# Fitting a minibinder around a pair of prolines

A proline stands out in the site we are looking at, the first of two sitting back to back in a loop. Its ring offers a small, rigid, nonpolar surface, while its backbone carbonyl can accept a hydrogen bond. The target is a bacterial DUF2249 domain-containing protein, and the binder is a helical minibinder of 76 residues.

Target: MSEIKKEPIEVPGATVPFFTYKIGETQYYEFDTSKCGPPEPMVNAMAGLKLIDGPDKKLVMINHKKPMGLLAKIEENYQIEEEALPDGRVKLVFGYKPGASEQAKLDDSHCEG

Starting binder: DEEEYSDKEVEKYVRSVAKFLRRRRKRGGNSKDLIEMLRWIVELFADDFPNPEARQYAAKRFREMLRILERALSQQ

The two are predicted to dock like this:
């Protein structure tokens, strides 16, 4: 089994580094806002969700706490799995929901992080 | 799950948002996008700060930011 390498990727609108890697047929995009204050967790999540345009892509968000407002806003449009990490952070995995991904609200991809 | 939010914590949150929006605007963010971000931030804030006094205080500050961005939008 090959070790998984996380490669940096530029994401329009992001303010923290994003990394990408593939497991099986699924391409993952991961970012960590656990050291960020408002509104960066949501800004980066919205930027990352724009990448999830098919069933073979998932977004991984690591944050210092569960973003209840974000989850409530997007759970009808994305499949969401959540997991508590051993160090107290939260890990969220957002997946494509057939016919729902068109609800992305952030369209400003020109800002750089 | 009662949250103990002081005026200092609310002010810190509000200032963090204001600083972020100002920096984004300097880096080329347009007013329409910043307004949409602020709307989402207000909604997230409501879930993060369930205390009614905290919400009322922050809403005043967010409304001021929104007003500024809306004026900039109408100026193009």

The prolines are target Pro38 and Pro39. The binder's first helix meets them with Tyr13, Ser16, Val17 and Phe20. Its second helix lays Trp40, Ile41 and Leu44 against target Met42, and Glu43 forms a salt bridge with target Lys73.

Every structure and binding change here comes from a computational model judging predicted interfaces, and nothing is measured. Each trial makes its replacements in the best design so far and is compared with it.

## The face around target Met42 and its edges

Trial 1, S16T/G29N/W40Y/E43Q, is expected to give a worse binder. No reliable pose emerges, so only the old contacts can guide us. The set alters the serine bonded to the backbone of target Pro38, shrinks the ring on target Met42, Met46 and Lys73, and removes the charge paired with that lysine. Any of these could matter.

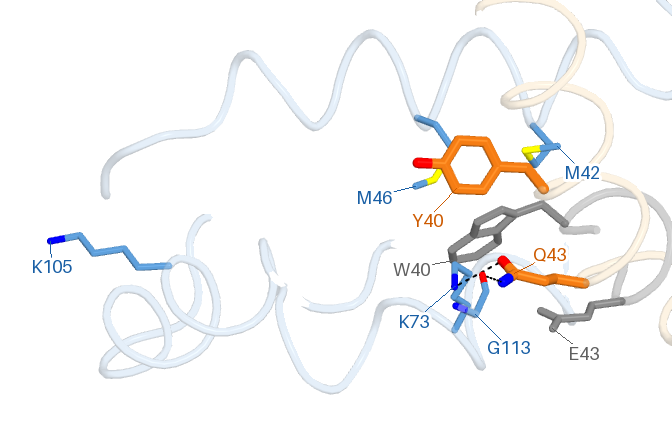
W40Y and E43Q near target Met42, Met46 and Lys73, with old side chains gray, new ones orange and target residues blue. Here and below, any dashes link polar atoms that lie close in one sampled model; the description keeps to bonds found in a majority of the models.

In trial 2, Y5F/Y13R/R24M/D47M loosens predicted binding, again without a trustworthy pose. Binder Tyr13 gives up the ring that rests on target Pro38, and methionine cannot repeat the side-chain hydrogen bonding available to Arg24, which bonds to the backbone of target Gly13. The starting design stays.

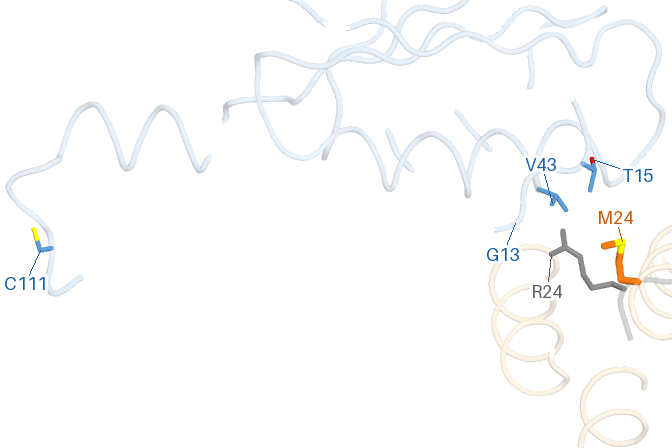
R24M near target Gly13, Thr15 and Val43.

Trial 3, V17T/L44A/D47G/I68E, has higher predicted affinity and is carried forward. Binder Ala44 still reaches target Met42 and Gly69, while Gly47 only grazes target Met68 and Gly69. Thr17 brushes target Pro39, and Glu68 makes no steady contact. Smaller side chains may let the second helix settle closer: binder Glu36 and Met37 now meet target Met46, although Ser16 loses its hydrogen bond. No single replacement can take the credit.

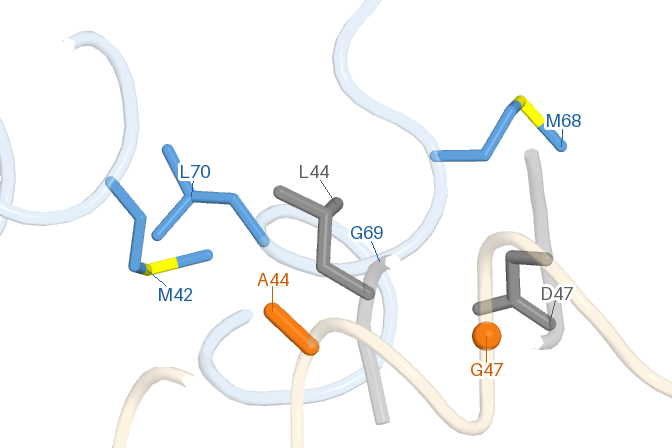
L44A and D47G beside target Met42, Met68, Gly69 and Leu70.

With I35V/W40P in trial 4, predicted binding drops sharply, and the model cannot place the binder with confidence. Binder Trp40 had covered a broad, largely nonpolar patch including target Met42, Met46, Leu49 and Ile74. Proline is far smaller and can bend a helix. Ile35 has no steady target contact, but its replacement could contribute through the binder's own packing.

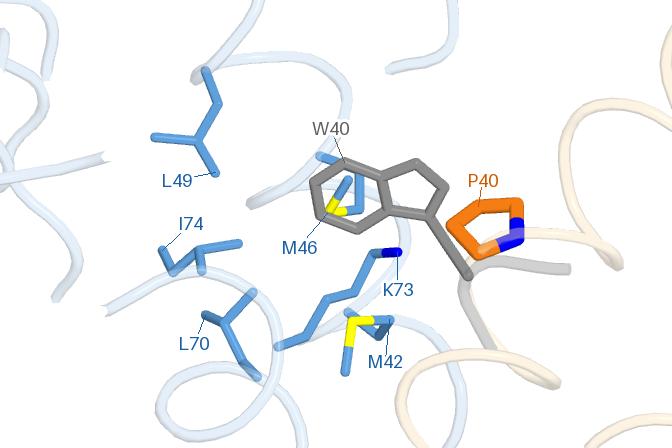
W40P facing target Met42, Met46, Leu49, Leu70, Lys73 and Ile74.

For I41T alone, trial 5, the prediction is weaker binding, with no dependable pose. Binder Ile41 had rested on target Pro39. Threonine keeps the branched shape but is shorter and more polar, which probably suits that hydrocarbon ring less well.

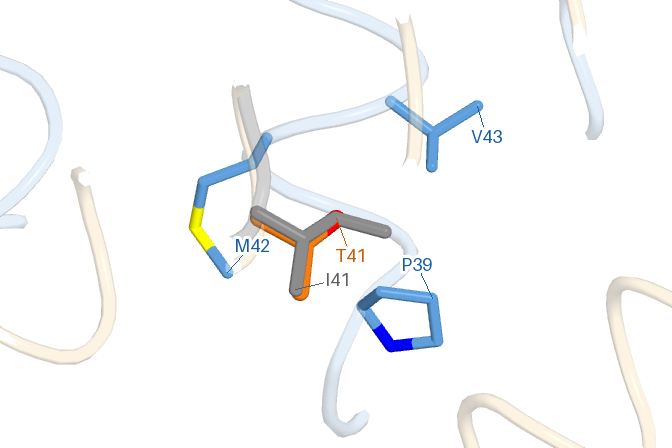
I41T beside target Pro39, Met42 and Val43.

Trial 6, K12Y/E36R, makes for a better predicted binder, and both replacements stay. Binder Lys12 had no steady contact, whereas Tyr12 lies on target Pro38. Arg36 leaves target Met46 and just skims target Glu112. Binder Ser16 regains its hydrogen bond, and Phe45 joins in on target Pro38. Aromatic faces pair well with proline rings, so the tyrosine is an appealing explanation, though it is not tested alone.

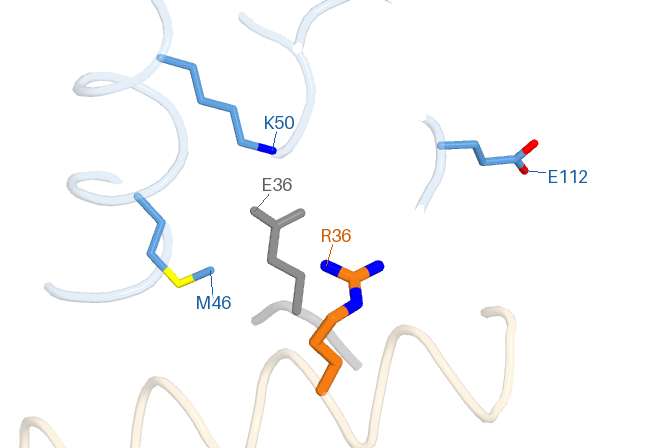
E36R near target Met46, Lys50 and Glu112.

## The helix carrying target Gly69 and Lys73

Trial 7, E43W/G47Y, is predicted to bind less well. Both new rings find the target: binder Trp43 lies against target Ala72 and Lys73, and Tyr47 against target Gly69 and Ala72. The salt bridge from Glu43 to the lysine is gone, however, and the added bulk may hold the helices apart. More contact need not mean a better fit.

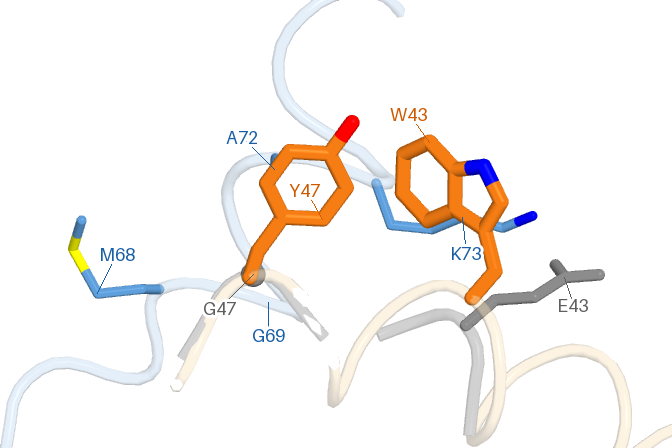
E43W and G47Y against target Met68, Gly69, Ala72 and Lys73.

Introduced by itself in trial 8, W40P tightens predicted binding and joins the best design so far. The tryptophan's packing on target Met42, Met46, Leu70 and Lys73 shrinks to a light touch on the lysine, and binder Glu43 loses its salt bridge, so that pairing is dispensable here. Meanwhile binder Leu38 reaches target Pro39, and Ile41 shifts from that proline to target Val43.

The second helix seems to reseat itself. Trial 4 included the same proline, but with I35V and without K12Y/E36R, and either difference might account for the opposite outcome.

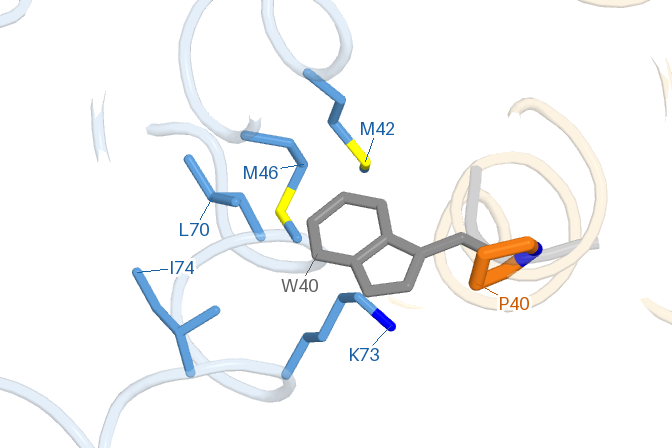
W40P opposite target Met42, Met46, Leu70, Lys73 and Ile74.

Trial 9, R24M/D48Q, has much lower predicted affinity. Position 24 only brushes target Thr15 before and after. The clearer change is at binder Asp48, whose hydrogen bonds to the backbone of target Met68 and Gly69 give way to simple packing by Gln48. A short carboxylate is well suited to exposed backbone NH groups near the start of a helix, which may be its job here. Binder Glu9 also loses a salt bridge to target Lys65, and Ala44 leaves target Met42.

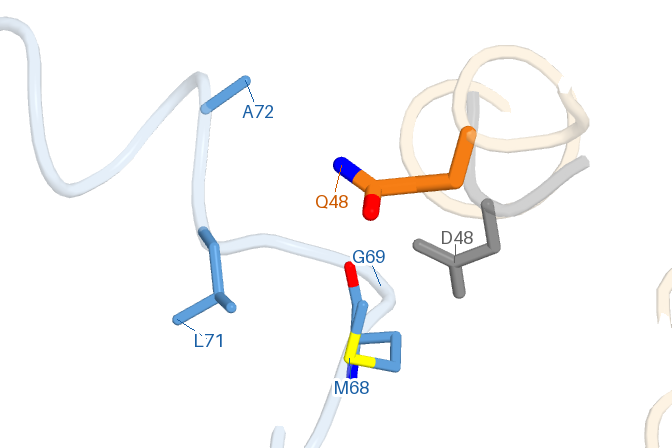
D48Q near target Met68, Gly69, Leu71 and Ala72, with the old binder laid onto the new pose.

## The proline loop and nearby Thr15

With T17N in trial 10, predicted binding falls a long way and no convincing pose remains. Binder Thr17 touches target Pro38 and Pro39 only lightly, so the contacts alone do not explain the size of the loss. Both valine and threonine are compact and branched next to the backbone, and asparagine's polar amide may fit this spot poorly.

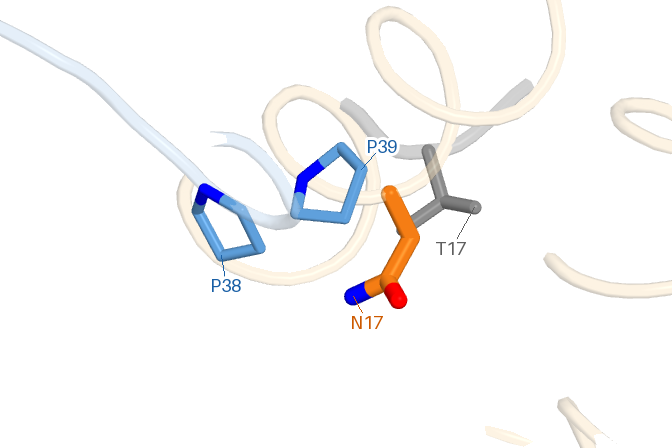
T17N beside target Pro38 and Pro39, with the variant laid onto the earlier design's pose.

The call for trial 11, Y12F/S16R, is greatly weakened predicted binding, also without a credible pose. Both binder positions had contacted target Pro38. Phenylalanine keeps the ring and drops a hydroxyl, while arginine puts a long, charged chain where little Ser16 bonded to the backbone. The arginine looks more disruptive, but the two are not separated.

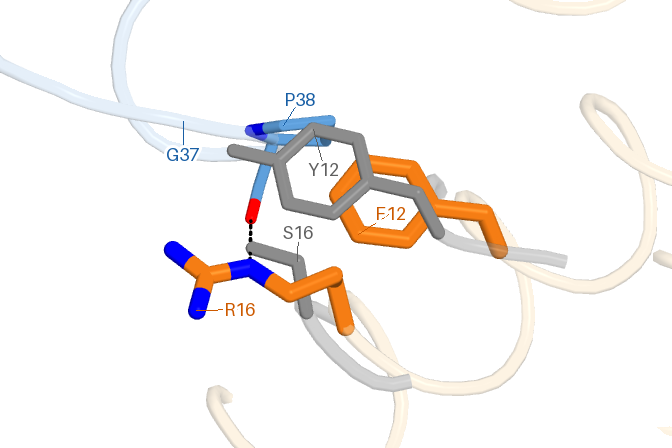
Y12F and S16R around target Gly37 and Pro38.

In trial 12, R24E/K32R makes for a better binder in the model and is kept. Binder Glu24 grazes target Thr15 just as the arginine did, and position 32 stays without a steady contact. The contacts do not explain this gain.

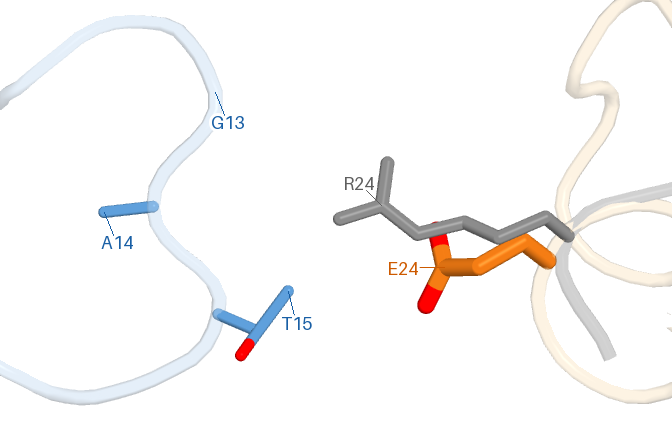
R24E near target Gly13, Ala14 and Thr15.

## Target Val43 and the neighboring prolines

Trial 13, L38F, is expected to give a far worse binder. Binder Phe38 keeps the leucine's contact with target Pro39 and extends to target Val43, but binder Met37 loses its hold on that valine. The larger, stiffer ring appears to crowd a patch that was already filled.

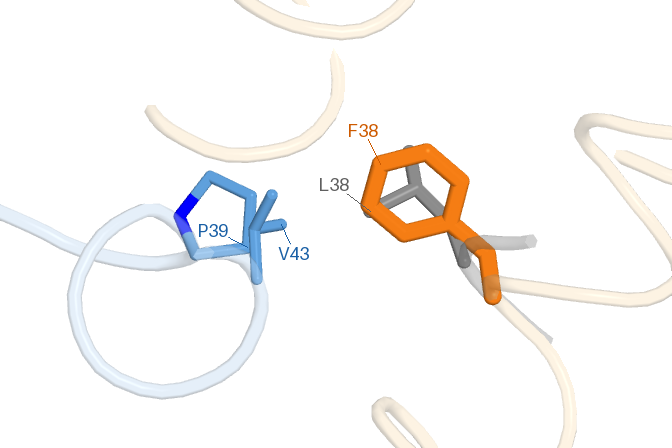
L38F against target Pro39 and Val43.

Built into the best design so far, trial 14's F20M/M37H/I41L/F45E greatly loosens predicted binding. Binder Met20 keeps the old ring's partners and adds target Val43, which His37 and Leu41 both leave. Phe45 had spanned target Pro38, Pro39 and Met42, whereas Glu45 scarcely reaches the methionine. A charge in this nonpolar center is a likely cost. The Glu9 salt bridge and the Asp48 bond to target Met68 also disappear.

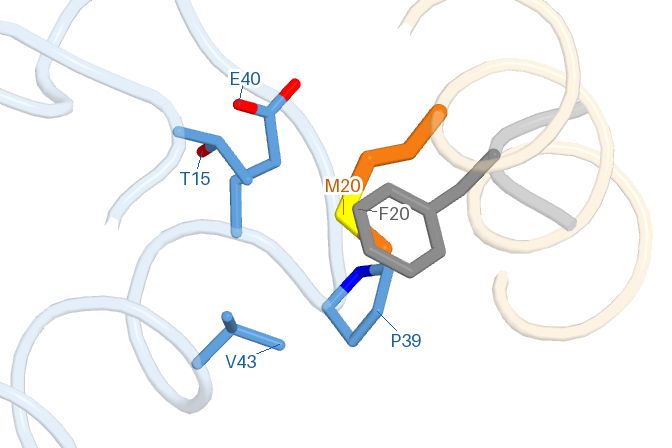
F20M among target Thr15, Pro39, Glu40 and Val43.

Trial 15, Y12M/Y13M/F45Q/G47M, shows far lower predicted affinity. Binder Met12 lets go of target Pro38, though Met13 stays on it, and Gln45 retains only target Pro39. Met47 makes no more contact than glycine did, and the Glu9 salt bridge is lost. Stripping the aromatic cover from the prolines is the most plausible cause.

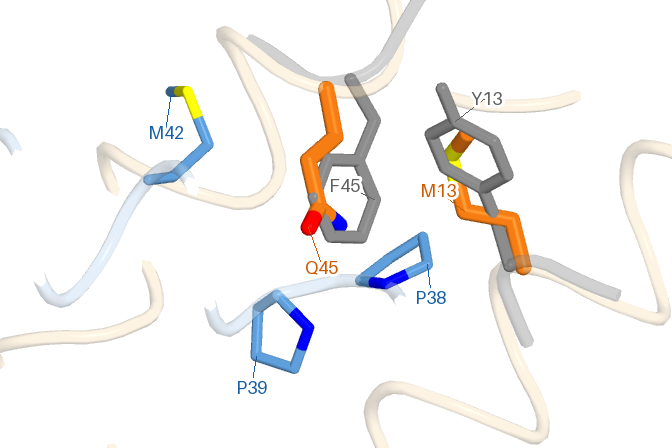
F45Q and Y13M around target Pro38, Pro39 and Met42.

With Y13F/K19A in trial 16, predicted binding goes down steeply. Binder Phe13 touches both prolines, and position 19 has no steady contact in either form. The losses appear elsewhere: binder Phe45 slips off target Pro38, and Arg23 loses a salt bridge to target Glu40. Even conservative replacements may shift their neighbors.

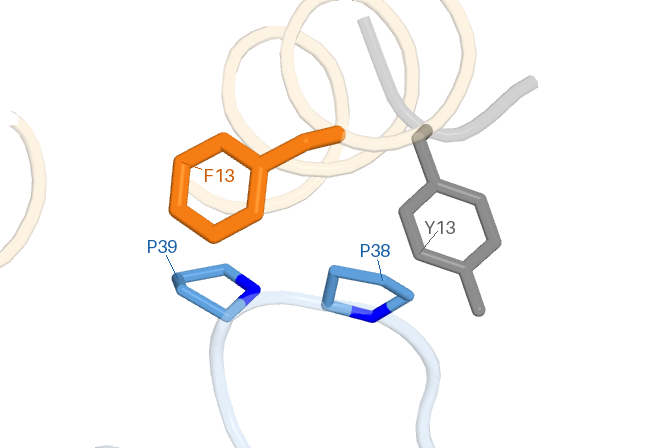
Y13F beside target Pro38 and Pro39.

For trial 17, M37L/V42G, the prediction is much weaker binding. Binder Leu37 still meets target Val43, and binder position 42 has no steady contact either way, yet Leu38 comes off target Pro39. Glycine in mid-helix may loosen the scaffold that presents these side chains, though the leucine could also be responsible.

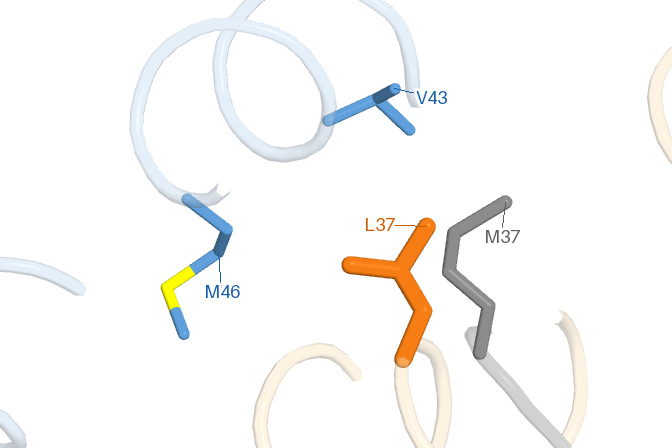
M37L near target Val43 and Met46.

Trial 18, S16E/F20Y/P40L/I41V, makes for a much worse predicted binder. Binder Glu16 touches target Pro38 without the serine's hydrogen bond. Tyr20 trades target Thr15 and Glu40 for Val43, and Val41 moves from target Met42 and Val43 to Pro39. Leu40 reaches target Met46 and Lys73, and the binder's Glu43 salt bridge returns while Glu9's breaks. The pose seems to drift back toward its older seating.

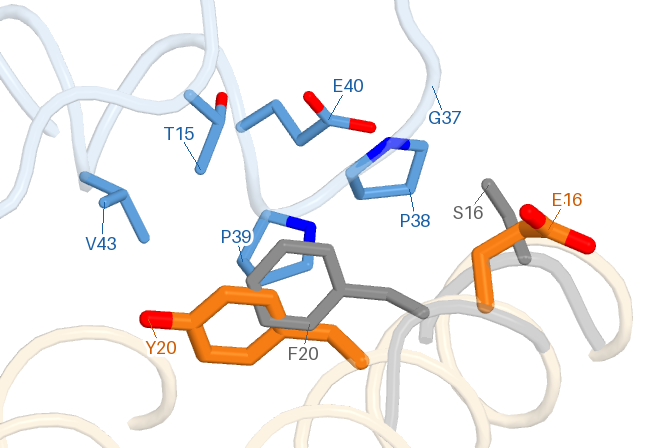
F20Y and S16E near target Thr15, Gly37, Pro38, Pro39, Glu40 and Val43.

## The whole interface

The best design overall comes from trial 12 and carries K12Y/V17T/R24E/K32R/E36R/W40P/L44A/D47G/I68E. It is predicted to bind far better than the start, with a confidently modelled interface.

Final binder: DEEEYSDKEVEYYVRSTAKFLRRERKRGGNSRDLIRMLRPIVEAFAGDFPNPEARQYAAKRFREMLRELERALSQQ

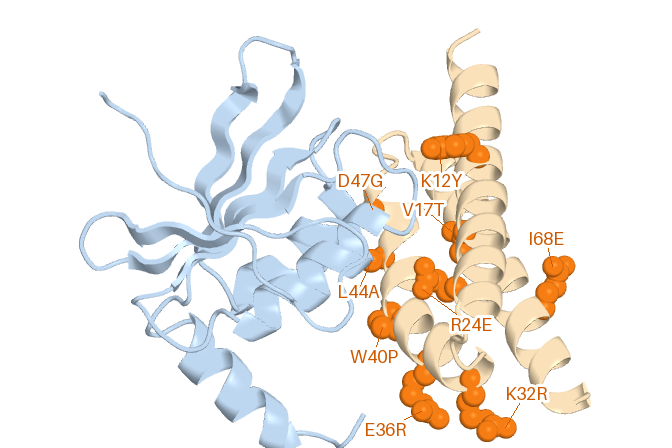
The final complex, target pale blue and binder pale orange, with side chains that differ from the start as orange spheres.

The predictions favor an aromatic cover over target Pro38 and Pro39, supplied by binder Tyr12, Tyr13, Phe20 and Phe45, with a compact threonine at 17. Beside it they favor closely fitted nonpolar side chains: binder Leu38 on target Pro39, Met37 and Ile41 on target Val43, and Ile41 and Ala44 on target Met42. Binder positions 40, 44 and 47 do best small in this setting, although the proline at 40 depends on its context.

The favored polar contacts are short side chains on the target's backbone, binder Ser16 to Pro38 and binder Asp48 to Met68 and Gly69. Salt bridges complete the interface, from binder Glu9 to target Lys65 and binder Arg23 to target Glu40.

The clearest things to avoid, each tested alone, are asparagine at binder position 17, phenylalanine at 38 and threonine at 41. Less certainly, because they came in groups, the predictions also disfavor losing the aromatic rings, lengthening positions 16 or 48, adding bulk at 43 and 47, and putting glycine at 42.